Let's begin with the surface that the binder covered. The target was shikimate kinase from Rothia, in a sequence that may represent just one domain, and the site ran across several helices, a short stretch of strand and the neighbouring loops. Its chemistry was mixed, with aliphatic side chains, aromatic rings and charges of both signs.

Here is the target sequence: MSKAARGQQSDTIPTPAIFAHPRIVAEQASRKNEDLERAPVSEQQHESASFAAITARMARAAHLRHSVASLESEREGVSKEKSEENTLRIHPQQVRELQEEFAERARPVVLIGPMAAGKTYIGTHFARFYGYEFLDADQLIVERYGEVSEIFEIFGEAYFRELERKTIEEVLTSPTYRNTVFSLGGGAPMTDAVADLLRDECVVYILVDVDTVEPRITGNKTRPLLEPNPVERWSEIFEHRQHRYEELAQHTLDARGEKNISVMTAEIQNFVLAFRKEHSHD

The design was a minibinder of 88 residues, built on two long helices, and it started as: GDDDEEFEEEMEIMRRLYERRLRQYQRQLAMLAEYIEIVQEQIEEDGYNPEDLDMLRQLEDIYELVARRLIRLQRNWRQYVRAARLFN

This is the structural model for those sequences.
């Protein structure tokens, strides 16, 4: 097996600049924490660095289209002379067919559960085997707005929870994110507005217990919320949150102990197909 | 051990699926880029035409959708490999 597979693939597709804007969050950090009350709810103020770059690119494209339109009379003779002899042309029907080919109809499959439950491992494996895209809410927030610790220090937890809510709402409602497996941070379902968004969605709860997670949290120091006593702290957080996971679950995947990943992902897929059949008119 | 062999076989299956999907997205983006160039030339030749301008917008939207899928696919693969090592 070759480790070089990633290196050959990076040269063919430009990475959108949308993932390079943590500084938008930092520049706004000099403001006092008054945005939510004074600012209207708008895409501009809640837009991640990713969506700001997409919006700017689309605005530039729209400007080009308007500029070309205003020059129509100057080009009329030239375009008629050349358009039919040797030029390939694209017609609206072809673009409509492409839109239907790329159309995503399936709403996200949402994974919830406590820290260290295996949502990323299970979710990524499920996505790969059954043809979904995997999306992590915490990772998306970090890419759009910067590190959680910096957000908390500069803006406070309430602001982070509002960014989290807005990000989740966008993923759940935007056609851009259809056909995804969408993993939420362990605390996100505790926010009432997030719970309201999830009530009718295809939600899978990854059930684990302290015995299952102990090896994952005691030998790994990357989880500062759990210090200094990871097992005791995890259990305390889980006990507080468990009722919300159970409330929102449309399906509970029992991942306690050691379970076969192929069996677990097949169980999720069987549930998703049944869920979508019952909600096919949505 | 024996579990290591099963793990490596699952990783290889997942790698092949990843590489197949990656190449699919790369081909889709190349085709969409070509369509965008053709429509841009149509706009320059035809001048104002609402349908051509709408086509350009629609093609760029599809391009961005597939580009996001590719970036997420690559990111998810790296996360999968990392997570698989933690569970095995």
């Amino acid at each position: 097996m070759s480790k070089a597979a990633r290196g050959q693939q990076s040269d063919t597709i430009p990475t959108p600049a949308i993932f390079a804007h943590p500084r938008i969050v930092a520049e706004q950090a000099s403001r006092k924490n008054e945005d939510l009350e004074r600012a209207p709810v708008s895409e501009q103020q809640h837009e991640s660095a990713s969506f700001a770059a997409i919006t700017a690119r689309m605005a530039r494209a729209a400007h080009l289209r308007h500029s070309v339109a205003s020059l129509e009379s100057e080009r009329e003779g030239v375009s008629k002379e050349k358009s039919e002899e040797n030029t390939l042309r694209i017609h609206p029907q072809q673009v409509r067919e492409l839109q239907e080919e790329f159309a995503e109809r399936a709403r996200p499959v949402v994974l919830i559960g406590p820290m260290a439950a295996g949502k990323t491992y299970i979710g990524t494996h499920f996505a790969r085997f059954y043809g979904y895209e995997f999306l992590d809410a915490d990772q998306l927030i970090v890419e759009r707005y910067g590190e959680v610790s910096e957000i908390f220090e500069i803006f406070g937890e309430a602001y982070f929870r509002e960014l989290e809510r807005k990000t989740i709402e966008e993923v759940l409602t935007s056609p851009t994110y259809r056909n995804t497996v969408f993993s939420l941070g362990g605390g996100a379902p505790m926010t009432d507005a997030v719970a309201d968004l999830l009530r009718d969605e295809c939600v899978v709860y990854i059930l684990v217990d302290v015995d299952t997670v102990e090896p994952r949290i005691t030998g790994n120091k990357t989880r500062p919320l759990l210090e200094p006593n990871p097992v005791e702290r995890w259990s305390e957080i889980f006990e507080h949150r468990q009722h919300r996971y159970e409330e929102l679950a449309q399906h509970t995947l029992d991942a306690r102990g050691e379970k076969n990943i192929s069996v677990m992902t097949a169980e999720i897929q069987n549930f998703v197909l049944a869920f979508r059949k019952e909600h096919s008119h949505d | 051990g024996d579990d290591d062999e099963e793990f490596e076989e699952e990783m290889e299956i997942m790698r092949r699926l990843y590489e197949r999907r990656l190449r699919q997205y790369q081909r889709q983006l190349a085709m969409l880029a070509e369509y965008i160039e053709i429509v841009q030339e149509q706009i320059e030749e035809d001048g104002y035409n609402p349908e051509d301008l709408d086509m350009l917008r629609q093609l760029e939207d599809i391009y961005e959708l597939v580009a996001r899928r590719l970036i997420r696919l690559q990111r998810n693969w790296r996360q999968y490999v990392r997570a698989a090592r933690l569970f095995n």

Every structure and binding outcome here came from computation, and none was measured in an experiment. Each variant carried a single substitution and was compared with its parent, the best design up to that point. The starting design could not be placed on the target with any confidence.

The first variant, Q74E in the binder's second helix, was predicted to leave binding about where it was. Exchanging an amide for a carboxylate added a negative charge with little change in shape. Neither version found a reliable position on the target, so there were no contacts to interpret, and the starting design remained the parent.

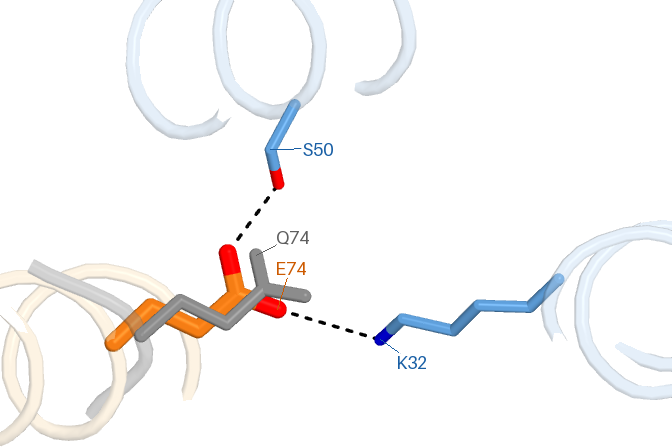
Q74E is shown near target K32 and S50, with the parent laid onto the variant's pose, the old side chain in gray, the new in orange and target residues in blue. Each close-up shows one of several predicted models, with close polar atoms joined by dashes; the text follows the consensus of the predictions, so the two can differ.

Next came L22E in the first helix, which was predicted to strengthen binding greatly. The binder now took up a well-defined position, yet E22 itself made no lasting contact with the target, so direct contacts did not explain the gain. Perhaps replacing a greasy side chain with a charged one discouraged competing arrangements of the helices or of the complex. This variant became the parent.

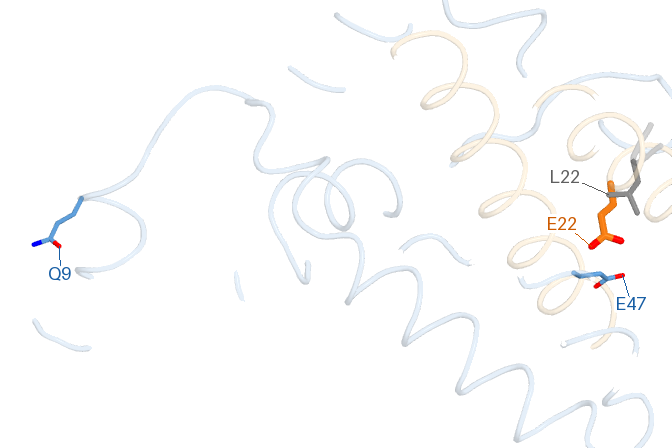
L22E is shown with target Q9 and E47.

R78H, in the second helix, was predicted to be tolerated, with no real gain. The arginine had rested against target K32 and L36, whereas the shorter histidine had no regular partner. As the binder shifted, its F87 left target G118 and met M264, its Y63 left target M58, and its R69 moved away from the like charge of target R178. These changes may have offset one another, and the parent was kept.

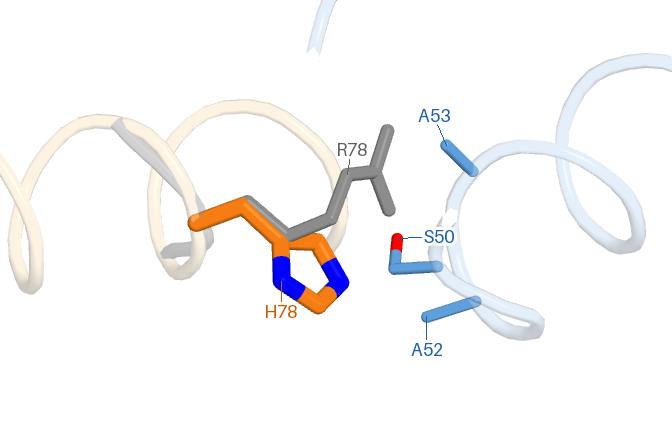
R78H is shown near target S50, A52 and A53, with the parent laid onto the variant's pose.

With R72Y, on the same helix, the design was predicted to bind far worse. Binder R72 had lain against target L135 and formed a salt bridge with target E143, illustrating how arginine can offer both a hydrocarbon stem and a charged tip. With tyrosine, no convincing complex emerged. A rigid, neutral ring probably could not do both jobs, and R72 stayed.

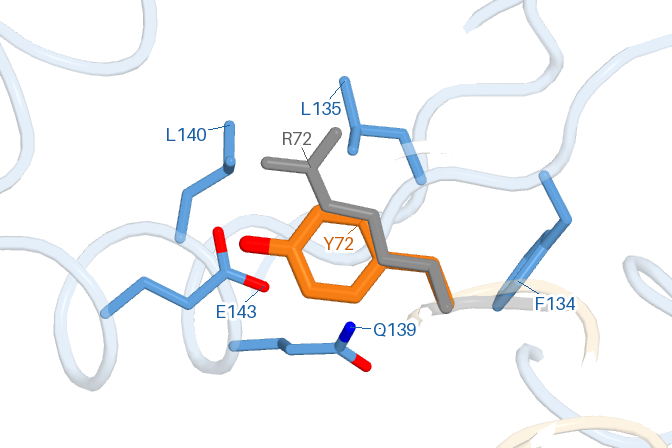
R72Y is laid onto the parent's pose beside target F134, L135, Q139, L140 and E143.

Y25F removed just a hydroxyl from the first helix, and it was predicted to be severely damaging. The tyrosine had made a hydrogen bond to E133 on the target's strand, while phenylalanine only grazed target Y130 and G131. The binder also moved, losing the hydrogen bond from its E10 to target S262 and the packing of its M14 against target R128. Binder R21 drew away from the like charge of R128, but any relief was insufficient. The hydroxyl seemed to help hold the helix in register, and Y25 was retained.

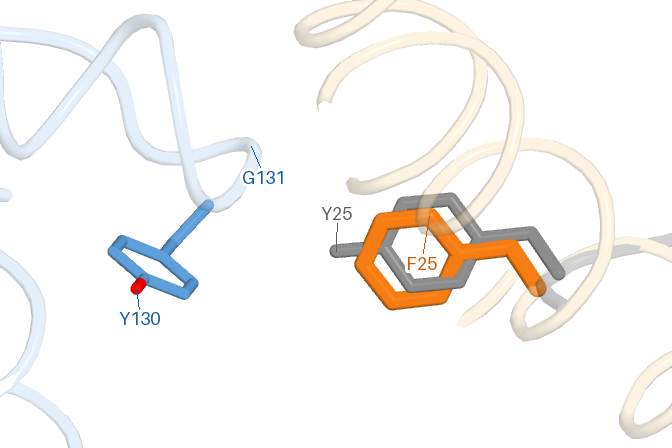
Y25F is shown with target Y130 and G131, with the parent laid onto the variant's pose.

One helical turn away, R21Q was predicted to be helpful. Binder R21 had been in a divided position, forming a salt bridge with target E133 while sitting close to the positive charge of target R128. Glutamine gave up the bridge and only brushed R128, and the accompanying shift took binder A67 off target I54. A plausible reading is that removing the repulsion was worth more than the lost contacts. R21Q joined L22E in the new parent.

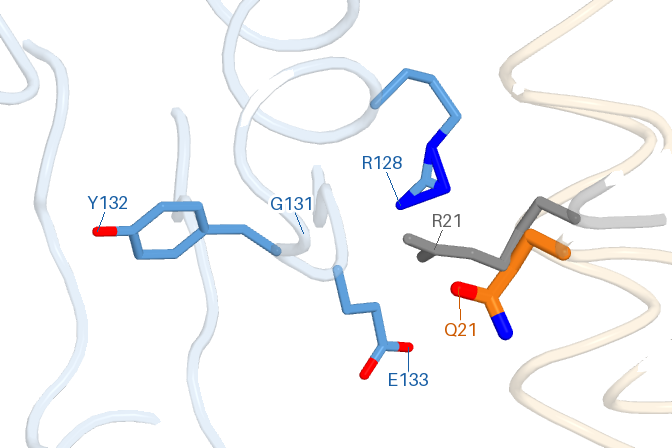
R21Q is shown among target R128, G131, Y132 and E133.

E10Y, nearer the start of the first helix, was predicted to weaken binding sharply. In the parent, the glutamate had leaned against target H125, but the variant had no dependable placement. The ring may have been too bulky for that spot, or the acidic group may have mattered beside the histidine. The substitution was dropped.

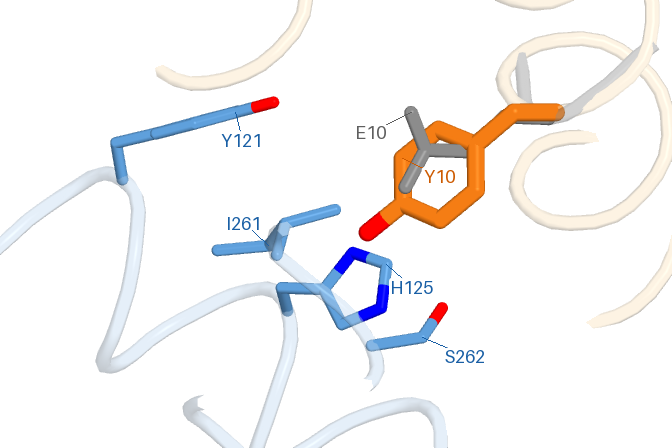
E10Y is laid onto the parent's pose near target Y121, H125, I261 and S262.

Back on the second helix, R69K was predicted to be harmless, though no improvement. Lysine preserved both the packing and the salt bridge that arginine had made with target E133. It lost a hydrogen bond to the backbone of target T176, but in the shifted complex it also escaped the nearby positive charge of target R178. Either basic residue apparently served here, and the parent kept R69.

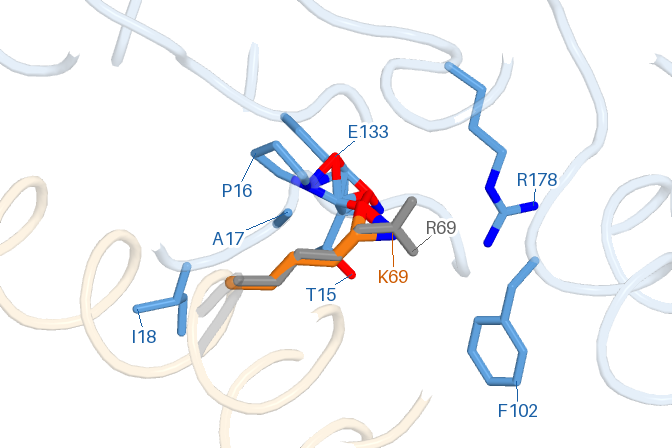
R69K is shown with neighbouring target residues including F102, E133 and R178.

At the far end of that helix, F87V was predicted to be very harmful. The phenylalanine had nestled against target G118, Y121 and R216, and with valine the binder's position became uncertain. A broad, flat ring can cover a glycine backbone and lie along tyrosine or arginine side chains. Valine, short and branched, probably lacked that reach, and it is also less comfortable in a helix. F87 remained.

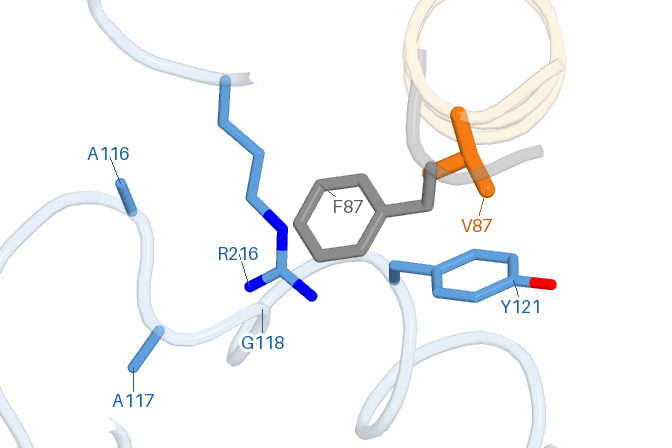
F87V is laid onto the parent's pose beside target A117, G118, Y121 and R216.

The variant carrying M14L, in the first helix, was predicted to bind much worse. Methionine had fitted against target H125 and R128, whereas the leucine version gave no trustworthy arrangement. Both residues are hydrophobic and similar in volume, so shape was the likelier cause. A slender, flexible methionine can thread between side chains where a forked leucine may not fit. The parent was unchanged.

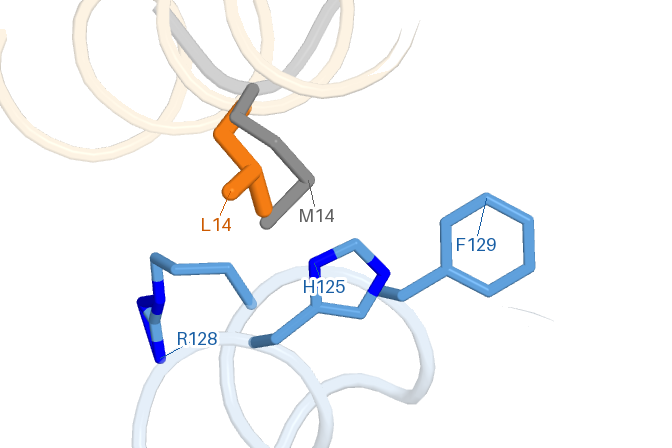
M14L is laid onto the parent's pose near target H125, R128 and F129.

Binder position 10 came up again with E10R, and binding was predicted to weaken greatly. The glutamate's contact with target H125 gave way to a complex that could not be modelled with confidence. Charge reversal alone would not account for the similar result with neutral tyrosine. Both replacements, however, were larger and both removed the carboxylate, so size, loss of the acid or both could have been responsible. E10 was kept.

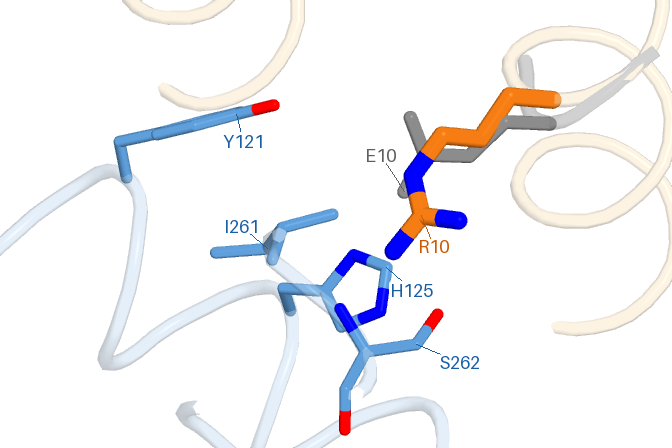
E10R is laid onto the parent's pose with target Y121, H125, I261 and S262.

E60Q, in the second helix, was predicted to make little difference to binding. The glutamate had touched target M58 and A61, while the glutamine held no consistent contact. The binder's position changed too, bringing its E45 near the like charge of target E85. The packing at position 60 therefore looked dispensable, but the substitution was not carried forward.

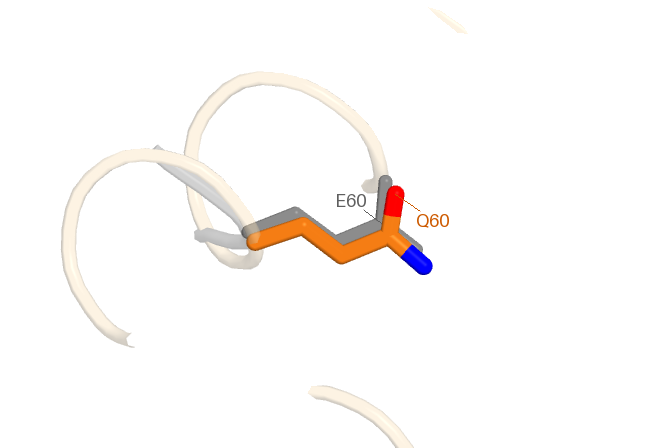
E60Q is shown with the parent laid onto the variant's pose and no target residue near enough to draw.

Next door, D61Q was predicted to be tolerated. Neither the aspartate nor the longer, neutral glutamine engaged the target persistently, although the binder did move. With no partner to lose and none gained, this position seemed indifferent to the exchange, and the parent stood.

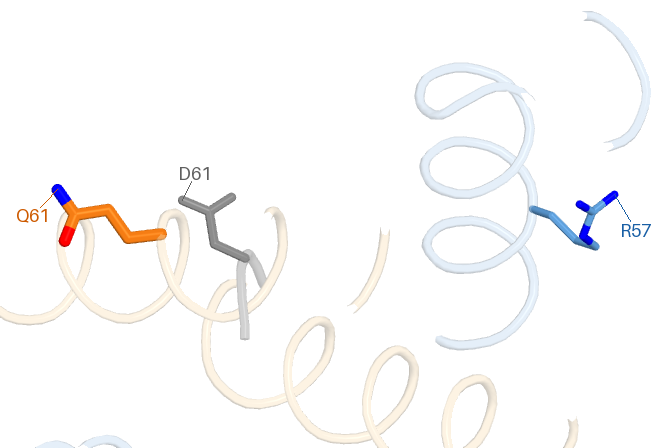
D61Q is shown with target R57.

L56A trimmed a side chain earlier in the second helix and was predicted to bind about as well as the parent. Leucine had no stable contact there, and alanine only skimmed target L64. Elsewhere, the repositioned binder set its Y63 against target R57 and its E64 against target M58, and its R78 formed a salt bridge with target E47. Those added contacts brought no clear predicted advantage, so L56 stayed.

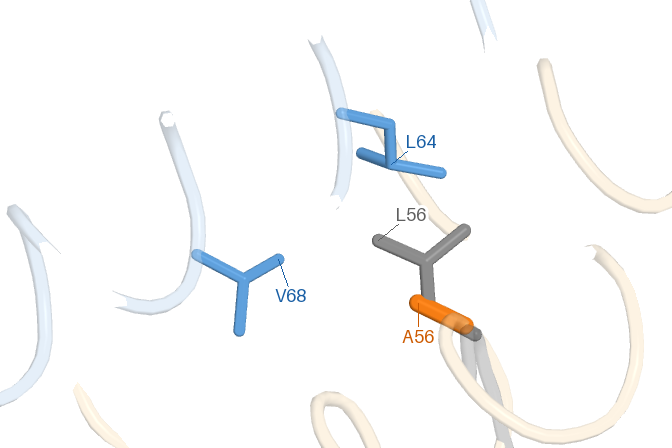
L56A is shown near target L64 and V68, with the parent laid onto the variant's pose.

L56Y put a larger residue at the same position, and it was predicted to be harmless, again without benefit. Unlike leucine, tyrosine reached target M58, lying against it and donating a hydrogen bond to its backbone. Meanwhile the binder shifted and its M31 came off target L98. Since small, aliphatic and aromatic side chains all fared alike, position 56 probably contributed little overall. The parent was retained.

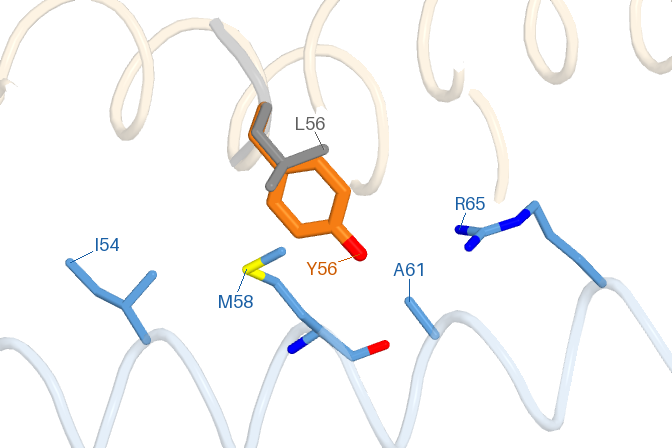
L56Y is shown with target I54, M58, A61 and R65.

L73N, further along the second helix, was predicted to be advantageous. Leucine had simply pressed against target R128, whereas asparagine made a hydrogen bond to it. An amide oxygen is a natural acceptor for arginine's charged group, which may explain why a polar residue suited this spot.

The interface also rearranged. Binder E10 gained a hydrogen bond to target Y121, and binder Y18 gained one to the backbone of target T124 while settling against R128. In exchange, the salt bridges from binder E45 to target R89 and from binder R72 to target E133 disappeared, as did the hydrogen bond from binder Y80 to target H125. The benefit may thus have reflected the whole adjustment. This variant became the parent.

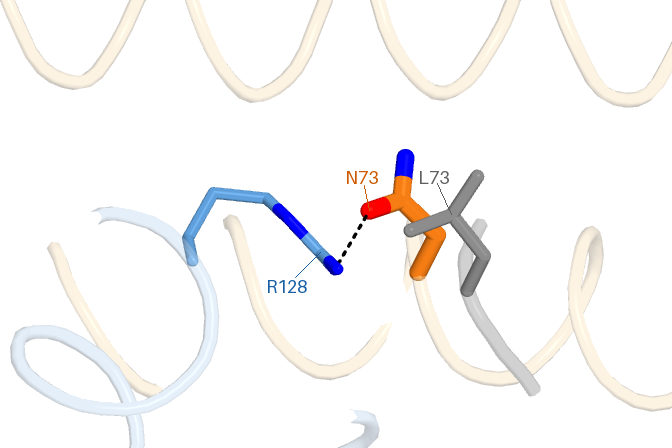
L73N is shown with target R128.

I62L, in the middle of the second helix, was predicted to leave binding essentially unchanged. Despite some movement of the binder, leucine sat against target L98, Q99 and F102 just as isoleucine had. This largely hydrophobic patch apparently accepted either branching pattern, and I62 was kept.

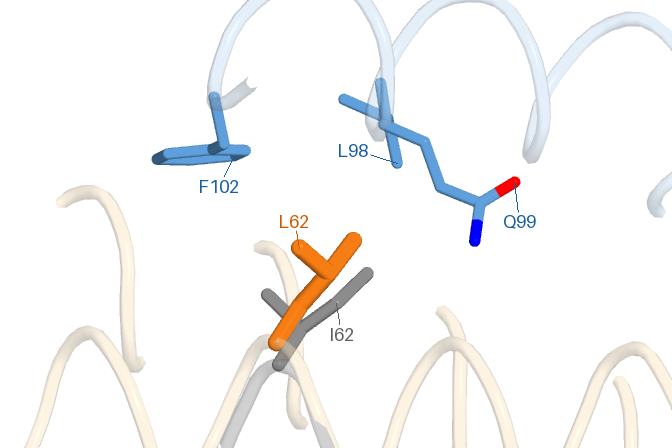
I62L is shown against target L98, Q99 and F102.

The best design overall therefore carried L22E, R21Q and L73N. It was predicted to bind far better than the starting design, and its interface was modelled with confidence.

Its sequence was: GDDDEEFEEEMEIMRRLYERQERQYQRQLAMLAEYIEIVQEQIEEDGYNPEDLDMLRQLEDIYELVARRLIRNQRNWRQYVRAARLFN

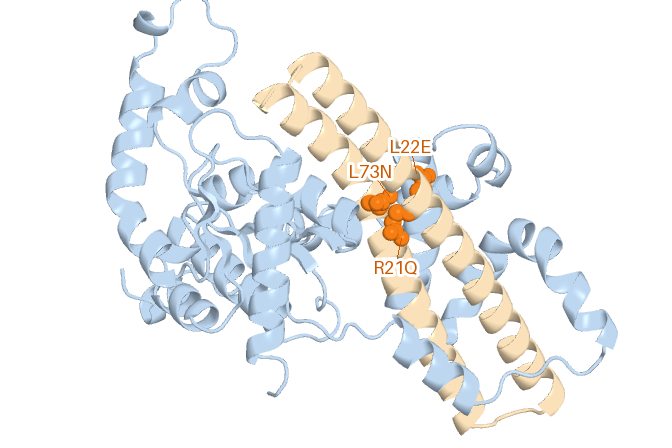
The whole final complex is shown with the target in pale blue, the binder in pale orange and the side chains that differ from the start as orange spheres.

So what did this target want from a binder? Along the target helix bearing Y121, H125 and R128, the predictions favored glutamate at binder position 10, a flexible methionine at 14 and an aromatic ring at 87. Around target R128 they preferred neutral amides, with glutamine replacing a like charge at binder position 21 and asparagine supplying a hydrogen bond at 73. Near the strand, they favored a tyrosine at 25 whose hydroxyl could reach target E133, and an arginine at 72 spanning target L135 and E143. They also strongly preferred glutamate to leucine at 22, for reasons the contacts did not reveal.

In the final model, binder M31, Y35, I38, M55 and I62 covered a mostly hydrophobic stretch from target L88 to F102, although of these only position 62 was varied. Binder positions 56, 60, 61 and 78 accepted the substitutions tried, and 69 accepted another basic residue. What the predictions argued against was a bulky, non-acidic residue at 10, a neutral ring at 72, a short side chain at 87, and even such modest changes as branching at 14 or removing the hydroxyl at 25.